# An antibody against the omega subunit of RNA polymerase

The surface this antibody covers is mostly helical, a patch of nonpolar side chains interspersed with polar and positively charged ones. It belongs to the omega subunit of bacterial DNA-directed RNA polymerase.

Target sequence: MKFRSRTEITKKIPNKYDAVMAISNRVKMLVDGKRRLIEEFDENYVKIAMEEIASGALEVEITDKEK

Starting antibody Fv: VH: EVQLVQSGAEVKKPGSSVKVSCKASGGSIYYYLINWVRQAPGQGLEWMGGIFSVLDLTNYAQKFQGRVTITADESTSTAYMELSSLRSEDTAVYFCARMEFALIGAPGIWGQGTMVTVSS VL: QSVLTQPPSASGTPGLRVTISCSGSSSFMGRNDINWYQHLPGTAPKLLIHSNSNRPSGVPDRFSGSKSGTSASLAISGLQSEDEADYYCAALESSNVKTVFGGGTKLTVL

In silico complex, binder last:
Amino acid sequence: MKFRSRTEITKKIPNKYDAVMAISNRVKMLVDGKRRLIEEFDENYVKIAMEEIASGALEVEITDKEK
Amino acid sequence: EVQLVQSGAEVKKPGSSVKVSCKASGGSIYYYLINWVRQAPGQGLEWMGGIFSVLDLTNYAQKFQGRVTITADESTSTAYMELSSLRSEDTAVYFCARMEFALIGAPGIWGQGTMVTVSS
Amino acid sequence: QSVLTQPPSASGTPGLRVTISCSGSSSFMGRNDINWYQHLPGTAPKLLIHSNSNRPSGVPDRFSGSKSGTSASLAISGLQSEDEADYYCAALESSNVKTVFGGGTKLTVL
């Protein structure tokens, strides 16, 4: 699986704290059995979550901050 | 199975620095938040800071800002915590911990701890 | 001035139930999940409860957690002498990704 650089993540989510929380929330969903939004699989759910965010397959809502 | 193995105990003089290592065996630190937590004798657990290498994020408790430097070397799967200008109150056991994101950011994997004694 | 406040000590009788409280502001407690750690002398902390009430694999079911309003609780039923330890509530503060620990509660089993 080809993995995204931090620059590609921060283009989607400029605030790094929000990016950590978005990744964390998505990893929890994947562990709870939610379906991947990309075709690739990796044992490391952080890599999957980052690819979902960077590709735009996952829409991220930031509620604690101005959008 | 991931384990965090820390460097051995250290005895330091006031005014010096200490650098504690935390090596992940059987896993990666790059994709995880690595926290540093200490406990001084008779005191509670105290968060010092953390590093999330994949996002180039380093975060410090205000109390330690300016004295602590947290780094990581992804090629060796090792995180480091350096504390400078040591004082007797810095005598403590220092832990590293890897955050398990599925546990809502709770550290689930801890190193064994490193005793640092600061004495004249 | 702690963000999370715990009683400094608690005691319980073997076989009975004890609870340990953890208090914070309503905004902090509403925004953040509470985790609980057991800390035995000479060992690393052990995660007992995450996400307010979830028990990781390998933690006995006599440990339970809850959160309501400004307070979270760790309950230990069927108290055993080996439960004598320090107990900490903690949270990952979502706004700044900093970890907050309560002051800890020393549990004595009488």

Binder residues are marked HC (heavy chain) or LC (light chain), numbered sequentially along each; unmarked residues are the target's. Every structure and change in binding here is computed, with no measurement to confirm it. Each mutant is built on, and compared with, the best design so far, called the reference.

## The loops around target Tyr17 and Val20

What happens with aspartate in place of both HC Phe52 and HC Asn59, and leucine in place of HC Phe101?

Prediction: The mutant is a far poorer predicted binder, with no reliable pose. In the reference, HC Phe52 rests on Val20, HC Phe101 on Ser24, and HC Asn59 grazes Tyr17. Putting charge against a valine is plausibly costly, but the swaps cannot be separated.

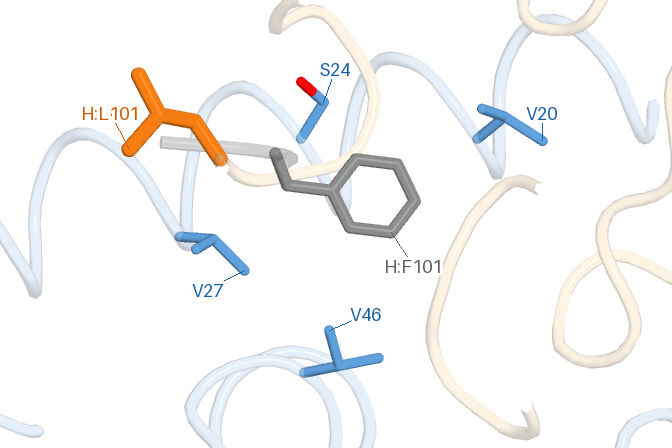
Leucine in place of HC Phe101, overlaid on the earlier pose near Val20, Ser24, Val27 and Val46, with the old side chain gray, the new orange and target residues blue. In every panel, a dashed line is a polar contact in that particular model; the discussion ignores those that don't recur across predictions.

How does asparagine fare in place of HC Leu57?

Prediction: Predicted affinity falls sharply. Leucine lies against Tyr17, whereas asparagine contacts Val20, and HC Leu55 loses its backbone hydrogen bond to Lys16. A new contact between LC Leu92 and Met21 does not compensate. The tyrosine ring probably prefers a nonpolar neighbour.

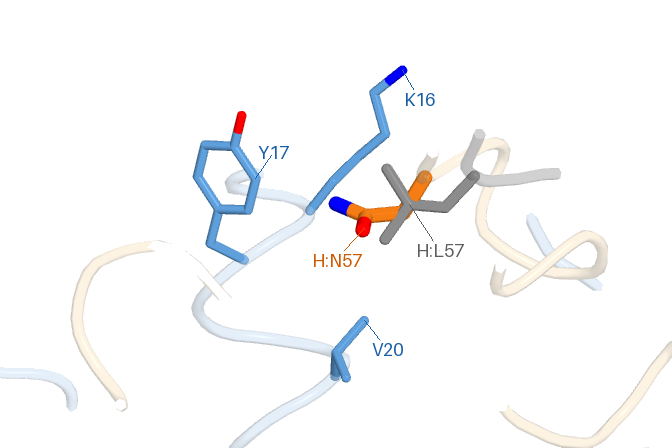
Asparagine in place of HC Leu57, with Lys16, Tyr17 and Val20.

What about arginine in place of HC Phe52, threonine in place of HC Ser53 and glutamate in place of HC Gly105?

Prediction: These swaps are predicted to destabilize the complex severely, leaving its geometry uncertain. Originally, HC Ser53 makes a backbone hydrogen bond to Arg6, and HC Gly105 has no steady partner. Arginine may suit Val20 poorly, though any of the swaps could be responsible.

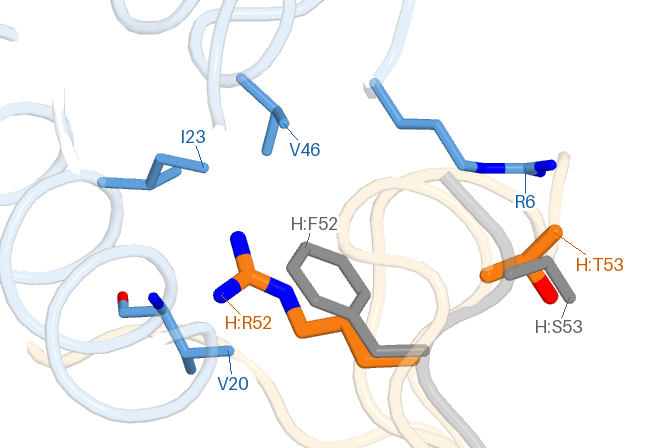
Arginine in place of HC Phe52 and threonine in place of HC Ser53, overlaid on the earlier pose near Arg6, Val20, Ile23 and Val46.

Does tyrosine in place of HC Asn59 make a difference?

Prediction: Predicted binding is about the same, so the reference stays. The larger ring settles against Tyr17, which asparagine only brushes, but HC Leu55 leaves Val20. The gain and loss may cancel.

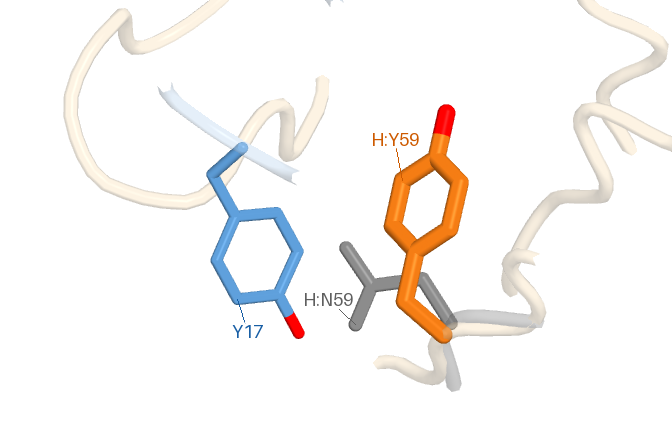
Tyrosine in place of HC Asn59, beside Tyr17.

What follows from tyrosine in place of HC Phe52, tryptophan in place of HC Asp56 and leucine in place of LC Ser95?

Prediction: Predicted binding is much weaker, and no dependable pose emerges. In the reference, HC Asp56 lies against Arg6 and forms a backbone hydrogen bond with Lys16, while LC Ser95 skims Tyr17. Tryptophan removes a negative charge from these basic surroundings, and all three swaps add bulk, so crowding is also possible.

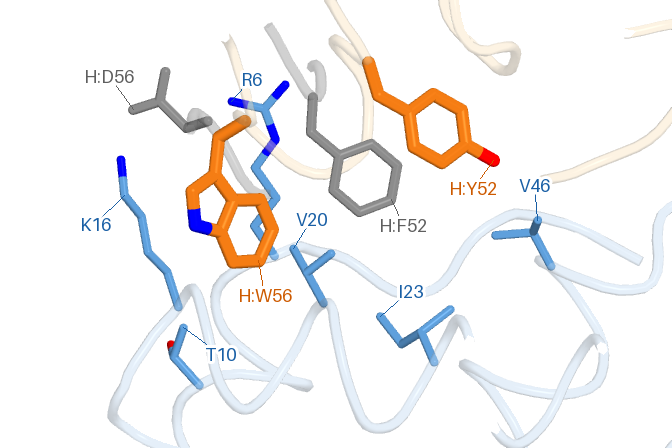
Tryptophan in place of HC Asp56 and tyrosine in place of HC Phe52, with Arg6, Thr10, Lys16, Val20, Ile23 and Val46.

## HC CDR1 and the surrounding loops

What does methionine do in place of HC Tyr32?

Prediction: Predicted affinity rises, and this mutant becomes the reference. Tyrosine only just reaches Asn44, and methionine has no lasting target contact. Elsewhere, HC Phe101 gains Ile23 while HC Leu55 loses Val20, so any benefit is probably indirect.

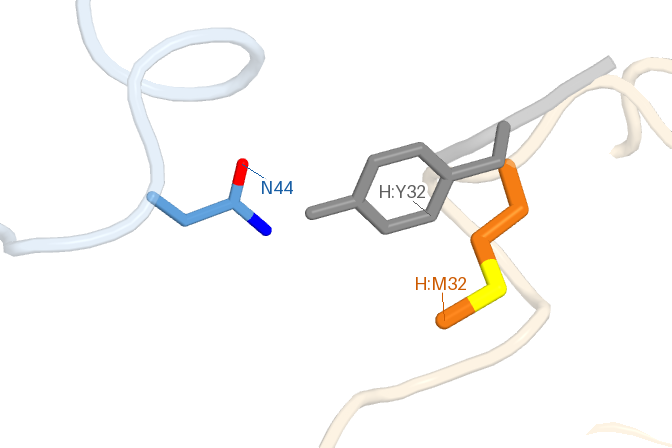
Methionine in place of HC Tyr32, near Asn44.

How do glutamine in place of HC Tyr31 and threonine in place of LC Ser94 fare together?

Prediction: The pair is expected to hurt. HC Tyr31 covers Phe3, Val46 and Lys47; glutamine keeps the first two but loses the lysine. Threonine touches Met21 as serine does, so the contacts point tentatively to the glutamine.

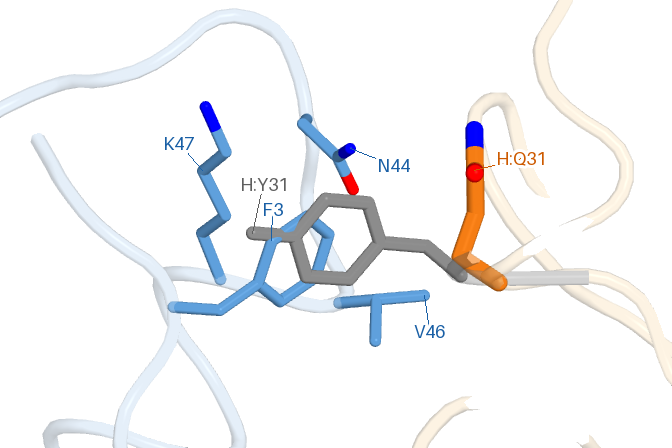
Glutamine in place of HC Tyr31, with Phe3, Asn44, Val46 and Lys47.

What comes of aspartate in place of HC Tyr31, asparagine in place of HC Leu55 and valine in place of HC Phe101?

Prediction: Predicted affinity drops steeply, and the binder cannot be placed with confidence. In the reference, HC Leu55 nestles against Ile9 and Ala19, while HC Phe101 spans Ile23, Ser24, Val27 and Val46. Each swap strips away nonpolar surface, a likely collective cost.

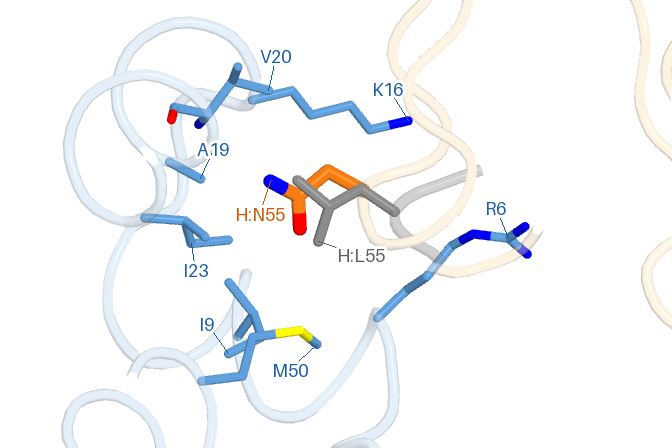
Asparagine in place of HC Leu55, among Arg6, Ile9, Lys16, Ala19, Val20, Ile23 and Met50.

What is the effect of leucine in place of HC Phe52 and isoleucine in place of HC Ala102?

Prediction: This is a poorer predicted binder. Leucine scarcely reaches Val20, and isoleucine trades alanine's contact with Val31 for a glancing one with Lys28. HC Phe101 also loses its backbone hydrogen bond to Ser24. Both new side chains are nonpolar, suggesting that shape matters too.

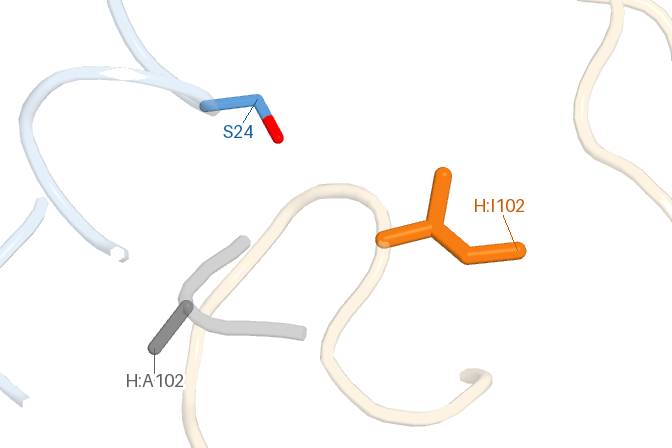
Isoleucine in place of HC Ala102, with Ser24 and the old binder overlaid on the new pose.

What does glutamine in place of HC Tyr31 do alone?

Prediction: Predicted binding is weaker. Glutamine gains Asn44 but again loses Lys47. HC Phe101 gives up Val46 and its hydrogen bond to Ser24, and HC Ala102 leaves Val31, although HC Leu55 gains contacts. In this background, the ring may help seat neighbouring loops.

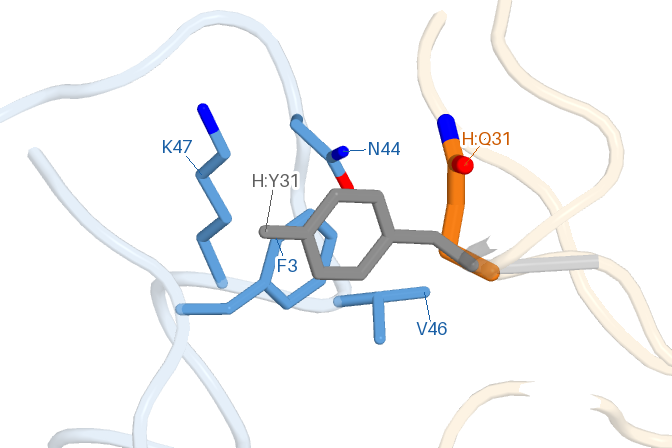
Glutamine alone in place of HC Tyr31, beside Phe3, Asn44, Val46 and Lys47.

And threonine alone in place of LC Ser94?

Prediction: Predicted affinity is essentially unchanged, and the swap is not kept. Either small side chain rests on Met21. This supports glutamine as the source of the earlier pair's loss.

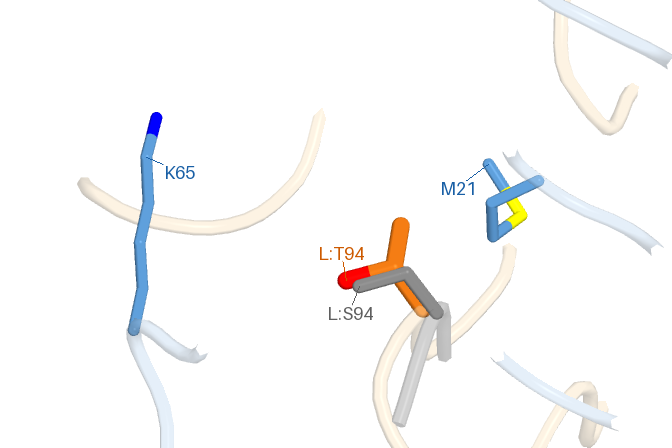
Threonine in place of LC Ser94, with Met21 and Lys65.

## The tip of HC CDR2

How does proline behave in place of HC Val54?

Prediction: The complex is predicted to be about as stable, so the reference stands. Proline keeps valine's Met50 contact and backbone hydrogen bond to Arg6, but loses Phe3. The hydrogen bond from HC Phe101 to Ser24 also disappears, suggesting that it is dispensable.

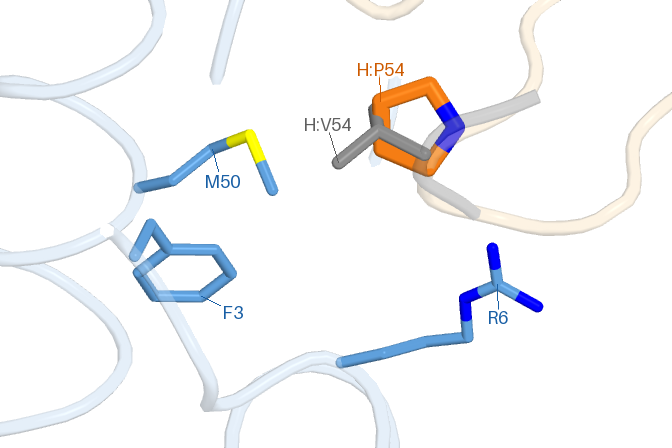
Proline in place of HC Val54, with Phe3, Arg6 and Met50.

What if proline in place of HC Val54 comes with methionine in place of HC Leu55?

Prediction: The mutant is a better predicted binder, and both swaps enter the reference. Proline holds Met50. Where leucine meets Ile9 and Ala19, methionine reaches Arg6, Ile9, Lys16, Val20 and Ile23, although backbone hydrogen bonds to Arg6 and Lys16 are lost. Since proline alone is neutral, the long, flexible methionine probably supplies the gain, perhaps with proline's help.

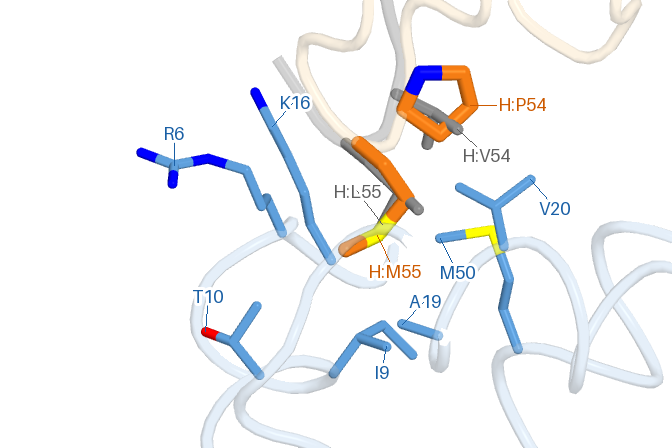
Methionine in place of HC Leu55 and proline in place of HC Val54, among Arg6, Ile9, Thr10, Lys16, Ala19, Val20 and Met50.

## The CDR3 loops and HC CDR1

What results from threonine in place of HC Glu100 and glycine in place of LC Val97?

Prediction: The swaps are expected to hurt badly. Threonine cannot maintain glutamate's salt bridge to Lys28. Valine covers Tyr17, Val20 and Met21, whereas glycine merely grazes Tyr17. The pose shifts, and new backbone hydrogen bonds to Arg6 and Ser24 do not rescue it. Either loss could be the cause.

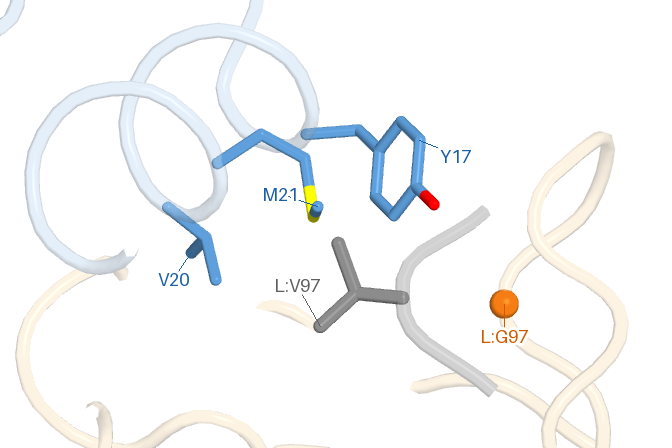
Glycine in place of LC Val97, with Tyr17, Val20 and Met21.

What about glutamine in place of HC Tyr31, tyrosine in place of HC Met32 and arginine in place of LC Lys98?

Prediction: Predicted binding is stronger, making this the reference. Glutamine keeps Asn44 and Val46, gains Phe3, and loses Lys47 and Met50. Neither other position steadily touches the target, before or after, while HC Ile104 gains Ser24 and Lys28. The contacts do not explain why a previously unfavorable glutamine and a restored tyrosine work here; context evidently matters.

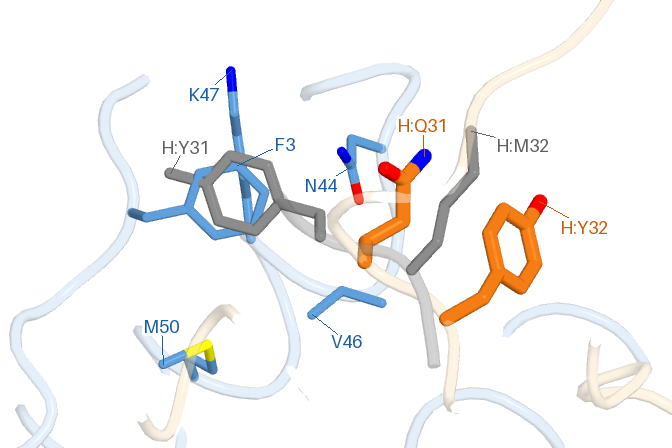
Glutamine in place of HC Tyr31 and tyrosine in place of HC Met32, with Phe3, Asn44, Val46, Lys47 and Met50.

## What the target wants

The best design overall carries HC Gln31, HC Pro54, HC Met55 and LC Arg98. It is a far better predicted binder than the start, with a confidently modelled interface.

Final sequence: VH: EVQLVQSGAEVKKPGSSVKVSCKASGGSIYQYLINWVRQAPGQGLEWMGGIFSPMDLTNYAQKFQGRVTITADESTSTAYMELSSLRSEDTAVYFCARMEFALIGAPGIWGQGTMVTVSS VL: QSVLTQPPSASGTPGLRVTISCSGSSSFMGRNDINWYQHLPGTAPKLLIHSNSNRPSGVPDRFSGSKSGTSASLAISGLQSEDEADYYCAALESSNVRTVFGGGTKLTVL

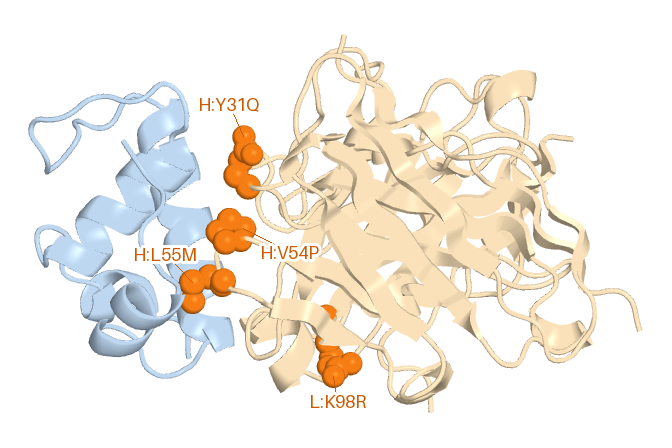
The final complex, with the target pale blue, the binder pale orange and side chains differing from the start as orange spheres.

The predictions favor well-fitted nonpolar cover of the target's helices. That means HC Met55 reaching Ile9, Val20 and Ile23, with HC Pro54 beside it on Phe3 and Met50. HC Leu57 covers Tyr17, and LC Val97 spans Tyr17, Val20 and Met21. Phenylalanine appears to suit HC 52, against Val20 and Ile23, and HC 101, against Ser24, Val27 and Val46, though both are only ever changed alongside other swaps.

Acidic side chains seem worth keeping at HC 56, which forms a salt bridge with Arg6 in the final model, and at HC 100, near Lys28. HC 59 and LC 94 tolerate the swaps tried singly, while the choice at HC 31 depends on the rest of the binder. The predictions argue against shrinking the central nonpolar residues or making them polar, even when backbone hydrogen bonds are gained in return.